# Design review of a nanobody against NapF

The target is the ferredoxin-type protein NapF from Gammaproteobacteria.

Target sequence: MFDIYRRRLFSRKTQSDRSSPLPWLSQPIRFTEDCTRCGKCIESCDTKIITKSDGGFPAVDFSIDECTFCYKCAEACPEPLFLTKEAPPWQVKANINDSCLTKQNVECRCCGDLCDSIAIKFKLELGKVAQPDVDLDECNGCGACVSVCPTSSINVSNITA

Starting nanobody, numbered sequentially along the chain: QVQLVESGGGLVQPGGSLRLSCAASGFTFRRSYMTWVRQAPGKGPEWIATILGISTIYYDDSTKGRFTISRDNAKNTLYLQMTSLKPEDTALYYCAKGKGGYFSPGSLDFDYRGPGTQVTVSS

Backbone model:
């Protein structure tokens, strides 16, 4: 009994921590229990960001491209796993770590240039080039900034602090 | 599957101009930072310029003001406009696709590079 539970937990943990969930999932935590791994959401994604992860479950890889919020992945799924299109797609936000070029005092505006929601603003700091700041209220988690970052300093994840 | 193909090189007199092109395929061009590098015979590679996204550009000091990097994301094409060419600009010119993860201006550590196009400046 414990061995069965532990095997499911270990498999789920290693995969979910490194991949972003699909948008509009009604119960993201239960996705690996409910998904049939049919791959229809992968085939439907125009930007190709939905890929097979560990265990064959679909996940979002923002290193490839952005989510356009088209809802095609939810429409393609034959199982009742998704919220309606009118619901918020997710709560994930961009996070910029210390590998950013601006932390090394090198000018860079790539993430702000591609942010359609204007959530990434550049703030003056004494003795430094302008620093990116993510407005969490404006950020919709589309991931457009992730693949354009030359130092891979941006990820998209749930807010934890 | 990544391809980078340079063109527009040739023989030009000192003071002349050339525009190099680099046609890209097999990756998401608009999201990659792109670099021009040159290599003269018997010398190591020399970084010229890098363009990040839309508005962030870095130039080597020796060619700044004479060379202009640009890109057309709709055509998946990188450009190098060269003016006021000198004999010391004679080299094989390459475009290169940047690596994700680590970048500094002037880095020569690339994912892929093209075969290059020859520029020869002589009278």
């Amino acid at each position: 009994m414990f061995d069965i539970y532990r095997r499911r937990l270990f498999s789920r943990k290693t995969q979910s921590d490194r991949s972003s969930p699909l948008p509009w999932l009604s119960q993201p935590i239960r996705f690996t229990e409910d998904c049939t791994r049919c791959g229809k959401c992968i085939e439907s994604c125009d930007t190709k960001i939905i890929t097979k992860s560990d265990g064959g479950f679909p996940a979002v890889d923002f290193s490839i491209d952005e989510c356009t919020f088209c809802y095609k992945c939810a429409e393609a799924c034959p199982e009742p796993l998704f919220l309606t299109k009118e619901a918020p797609p997710w709560q994930v936000k961009a996070n910029i770590n210390d590998s950013c070029l601006t932390k090394q005092n090198v000018e860079c505006r790539c993430c702000g240039d591609l942010c359609d929601s204007i959530a990434i603003k550049f703030k003056l700091e004494l003795g430094k080039v302008a620093q990116p700041d993510v407005d969490l209220d404006e950020c919709n988690g589309c991931g457009a900034c992730v693949s354009v970052c030359p130092t891979s300093s941006i990820n998209v994840s749930n807010i934890t602090a | 599957q990544v391809q980078l193909v340079e063109s527009g090189g040739g023989l030009v007199q000192p003071g002349g101009s050339l525009r190099l092109s680099c046609a890209a395929s097999g990756f998401t061009f608009r999201r990659s930072y792109m670099t021009w590098v040159r290599q003269a015979p018997g010398k190591g590679p020399e970084w010229i310029a890098t363009i990040l996204g839309i508005s962030t550009i870095y130039y080597d000091d020796s060619t700044k003001g004479r060379f202009t990097i640009s890109r057309d994301n709709a055509k998946n094409t990188l450009y190098l406009q060269m003016t006021s060419l000198k004999p010391e600009d004679t080299a094989l010119y390459y475009c290169a696709k940047g690596k994700g993860g680590y970048f500094s201006p002037g880095s020569l550590d690339f994912d892929y590079r093209g075969p290059g196009t020859q520029v020869t400046v002589s009278s």

All structures and binding effects described here are computed predictions, not experimental measurements.

## CDR1 and the end of CDR2

Round 1 makes Y58F in CDR2, where the tyrosine rests against target V106 and hydrogen-bonds to the backbone of target E107. The mutation is predicted to destabilize the complex. No reliable pose emerges, but phenylalanine lacks only the hydroxyl, which suggests that the hydrogen bond matters.

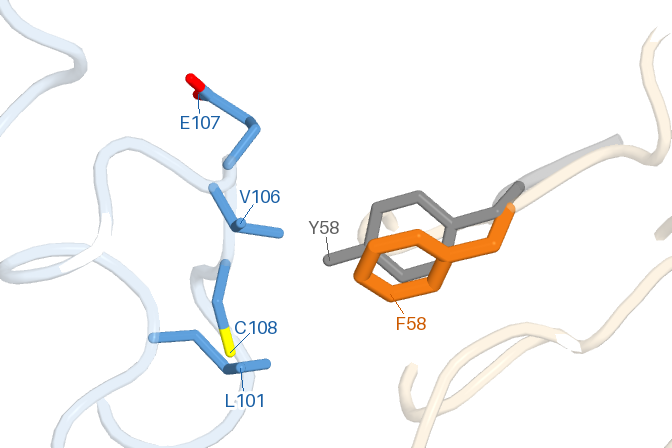
Y58F beside target V106 and E107, with the old side chain gray, the new one orange and target residues blue. Only one of the repeated predictions is pictured each time, with dashes for its possible hydrogen bonds; some don't hold up in repeat predictions, and the text doesn't count them.

Round 2 tries R30Y in CDR1, replacing an arginine that forms a salt bridge with target D65. It comes out behind the starting design in the prediction. Its placement is uncertain, and losing the charge pair is a plausible cause.

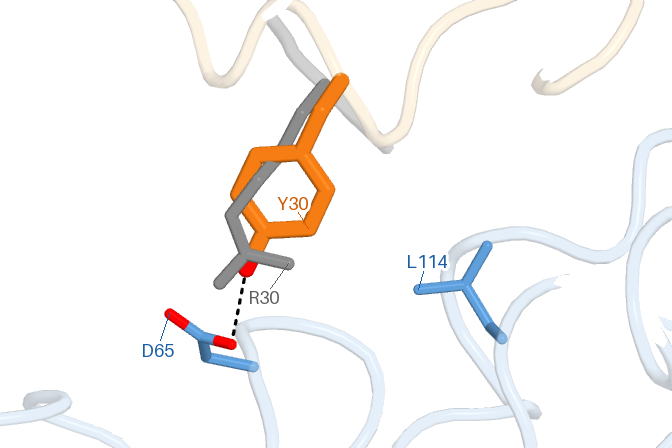
R30Y with target D65 and L114.

Round 3 combines R31I/T56F. Binder R31 forms salt bridges with target D65 and E66 and hydrogen-bonds to S147 and the A144 backbone, while binder T56 hydrogen-bonds to the backbone of target R109. The pair is expected to hurt. There is no dependable pose, and since both mutations remove polar groups, neither can be singled out.

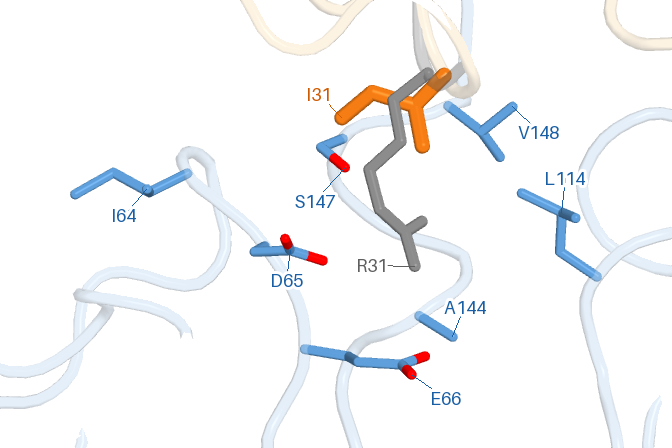
R31I, laid onto the earlier pose, among target D65, E66, A144 and S147.

Round 4 changes that threonine alone, the partner of the target R109 backbone, with T56Y. This also falls behind in the prediction, without a settled pose. A large ring may fit poorly where a short side chain approaches the target backbone.

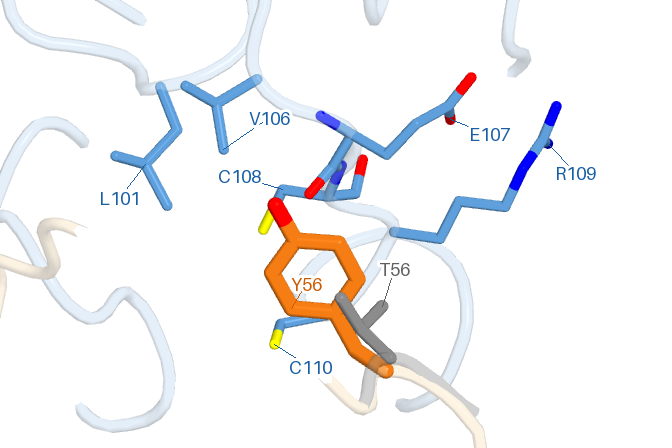
T56Y, laid onto the earlier pose, near target E107, C108 and R109.

Round 5 returns to the tyrosine against target V106 and E107 with Y58R. The prediction is a less stable complex, with no trustworthy placement. Arginine can donate hydrogen bonds, so both results at this position suggest a need for the ring and hydroxyl together.

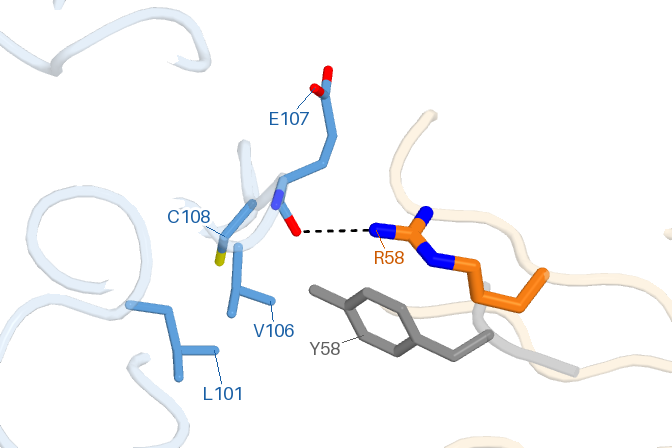
Y58R beside target V106 and E107.

Round 6, still on the starting design, makes R31K at the arginine that engages target D65, E66, A144 and S147. It is predicted to stabilize the complex and becomes the best design so far. Lysine keeps the E66 salt bridge and both hydrogen bonds, loses D65 in this model and gains contact with target V148. Its slimmer tip may fit this partly acidic, partly nonpolar site more easily.

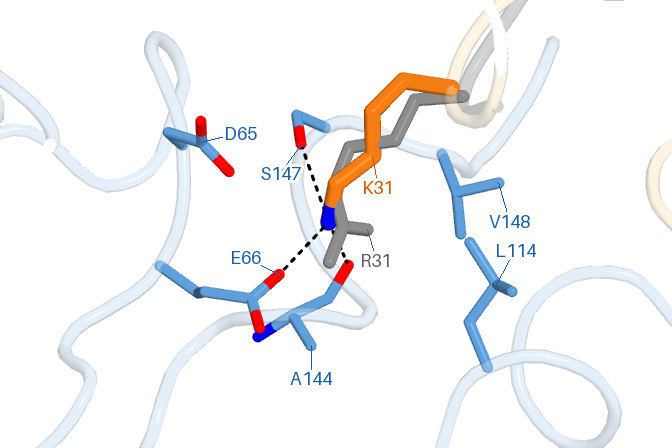
R31K near target E66, S147 and V148, with the old binder laid onto the new pose.

## The core of CDR2

Round 7 introduces L52F at a leucine seated against target C110 and P150. The variant comes out far behind the R31K design in the prediction. It cannot be placed reliably, and the ring may be too bulky for a close nonpolar fit.

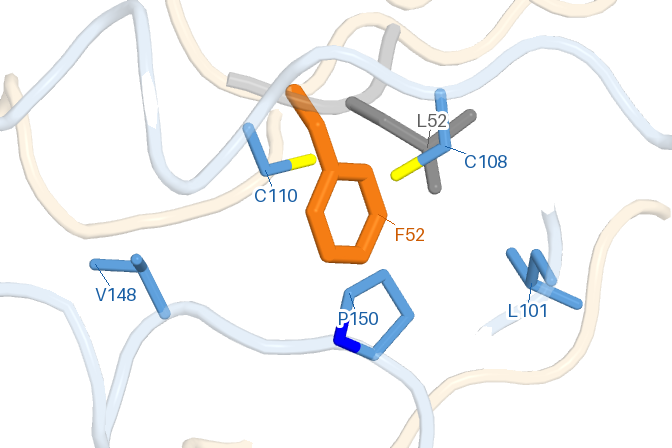
L52F with target C110, V148 and P150.

Round 8 tests S55N, where the serine hydrogen-bonds to target D113 through both backbone and side chain. The change is expected to hurt. Asparagine only grazes D113, and neighboring binder I54 also loses its hold on that residue. The small serine probably lets the loop close around the carboxylate.

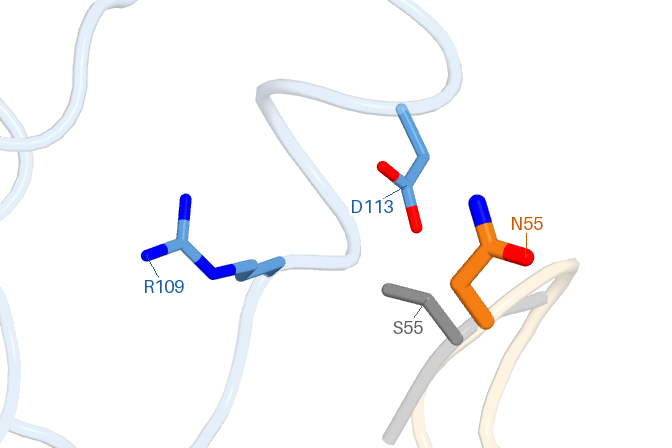
S55N with target R109 and D113.

## CDR3 and the surface around target P150

Round 9 makes D109E at a binder CDR3 residue with no consistent target contact. The prediction is essentially unchanged, and the mutation is not kept. Glutamate finds no steady partner either, which may explain the result, although binder P105 now touches target V106.

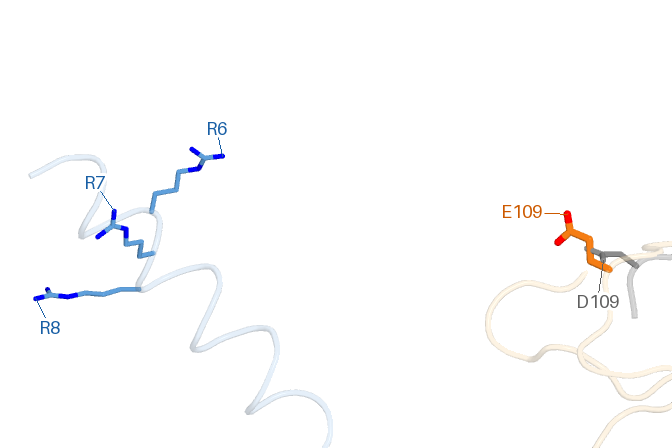
Binder mutation D109E with target R6, R7 and R8.

Round 10 pairs L52V/Y102V. Binder L52 lies against target C110 and P150, while binder Y102 only brushes target P150 and T151. Together they are predicted to destabilize the complex severely, and no credible pose results. Valine at 52 may be too short to fill the leucine's place, though this round does not separate the mutations.

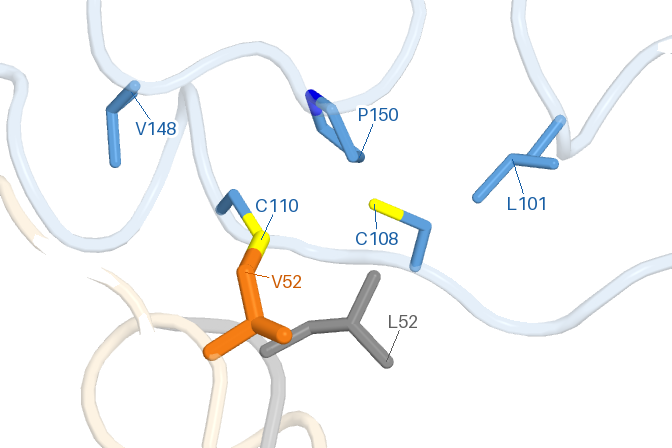
L52V with target C110, V148 and P150.

Round 11 tries G100R/Y102V, at two CDR3 residues that make only glancing contact around target P150. The pair comes out far ahead in the prediction and joins R31K in the best design so far. The new arginine lies against target S63 and S147 and hydrogen-bonds to S152 and the backbones of V146 and S147. Binder V102 hardly reaches target P150, and binder P105 gains contact with target V106. The arginine's reach offers a likely explanation, but this round alone cannot assign credit.

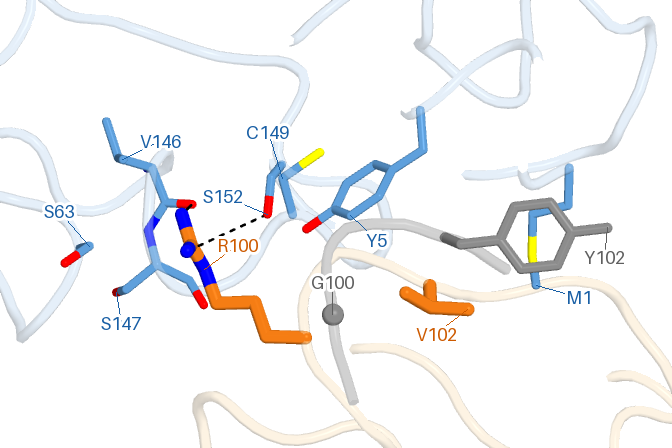
G100R/Y102V with target S63, V146, S147 and S152.

Round 12 applies R100G, removing the side chain that spans target S63, V146, S147 and S152 while retaining binder V102. The reversal is expected to hurt, so arginine stays. Glycine merely skims target P150 and S152. This isolates a contribution from the arginine, probably through its added packing and hydrogen bonds.

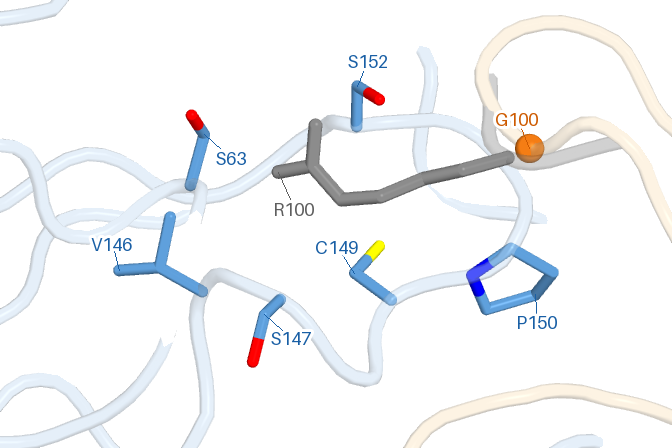
R100G with target S63, S147, P150 and S152.

## CDR1 and CDR2 around target L114

Round 13 makes K31Y. In the best design so far, the lysine forms salt bridges with target D65 and E66, touches L114, S147 and V148, and hydrogen-bonds to S147 and the A144 backbone. Tyrosine is predicted to stabilize the complex and is carried forward. It hydrogen-bonds to both acids and lies against D65, L114, S147 and V148. Binder R30 and T56 gain contact with target L114 and E107, respectively, while binder Y58 and F103 lose target V106 and P150. A ring with a polar tip may suit this mixed surface better than a positive charge does.

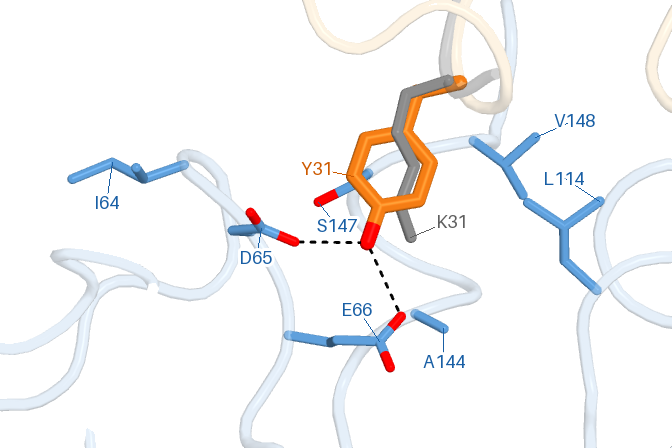
K31Y among target D65, E66, L114, S147 and V148.

Round 14 introduces I54T, where isoleucine nestles against target D113 and L114 and its backbone hydrogen-bonds to D113. The expected effect is a large loss of stability, and the pose is unresolved. The smaller, more polar threonine probably gives up packing that steadies this loop.

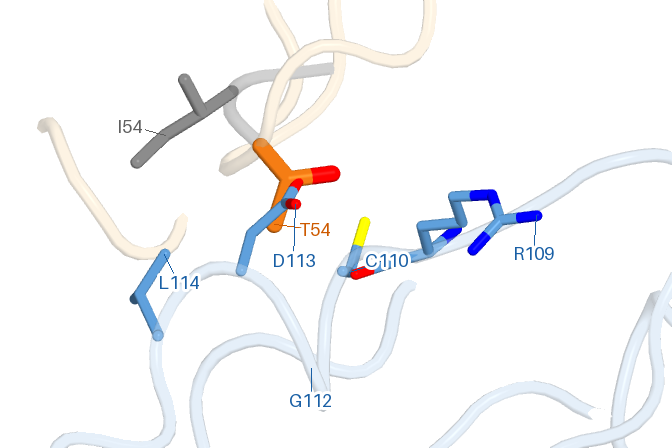
I54T, laid onto the earlier pose, near target D113 and L114.

## CDR3 and CDR1 along target S63 to E66

Round 15 tests R100Y at the arginine, which now rests on target S63 and hydrogen-bonds to its backbone. The variant lands far behind in the prediction. The pose shifts, with tyrosine meeting target E107, C108 and the R109 backbone. Binder R30 loses target L114, and binder Y31 and I54 lose hydrogen bonds to target E66 and D113. The new contacts apparently cannot repay that disruption.

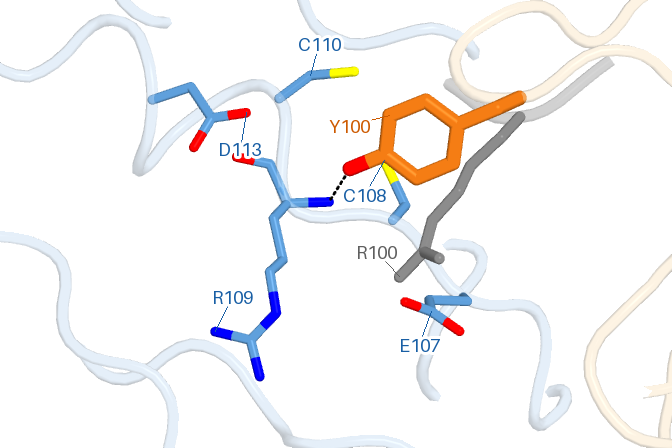
R100Y near target E107, C108 and R109, with the old binder laid onto the new pose.

Round 16 combines Y31R/R100G, replacing the tyrosine against target D65, E66, L114, S147 and V148 and the arginine on target S63. This is expected to hurt greatly. Binder R31 pairs with D65 and hydrogen-bonds to S147 and the target A144 backbone, but misses E66 and L114, and glycine makes little contact. The surrounding contact changes of round 13 also reverse. Both mutations probably contribute, in line with rounds 6, 12 and 13.

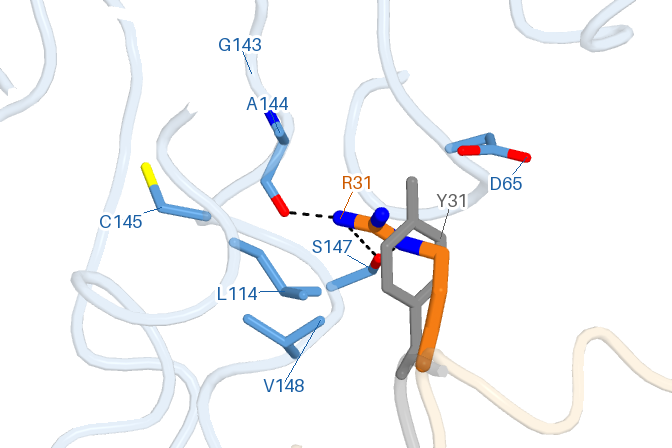
Y31R with target D65, A144, S147 and V148.

## The whole interface

The best design overall is that of round 13, carrying R31Y/G100R/Y102V relative to the start. It comes out far ahead of the starting nanobody in the prediction, with a confidently modelled interface.

Final sequence: QVQLVESGGGLVQPGGSLRLSCAASGFTFRYSYMTWVRQAPGKGPEWIATILGISTIYYDDSTKGRFTISRDNAKNTLYLQMTSLKPEDTALYYCAKGKRGVFSPGSLDFDYRGPGTQVTVSS

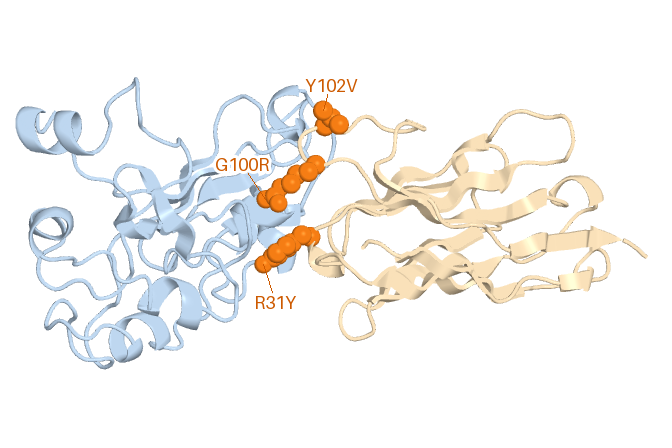
The final complex, with the target pale blue, the binder pale orange and the side chains changed by R31Y/G100R/Y102V as orange spheres.

Against target D65, E66 and L114, the predictions favor arginine at binder position 30 and tyrosine at 31, combining a charge pair with a ring that packs and hydrogen-bonds. In CDR3, they prefer a long, hydrogen-bonding arginine at 100, near target S63, over glycine or tyrosine. Binder G101 and V102 meet target P150 through backbone hydrogen bonds, and no separate benefit is established for the valine. Binder Y33 and F103 touch target P150 and L101 but remain untested.

In CDR2, the predictions favor the original residues: a medium-sized nonpolar L52 on target C110 and P150, a nonpolar I54 and a small polar S55 at target D113, and the hydroxyl-bearing T56 and Y58 along the target backbone from E107 to R109. They argue against resizing position 52, making 54 polar, enlarging 55 or 56, or giving up the tyrosine at 58 or the charge at 30.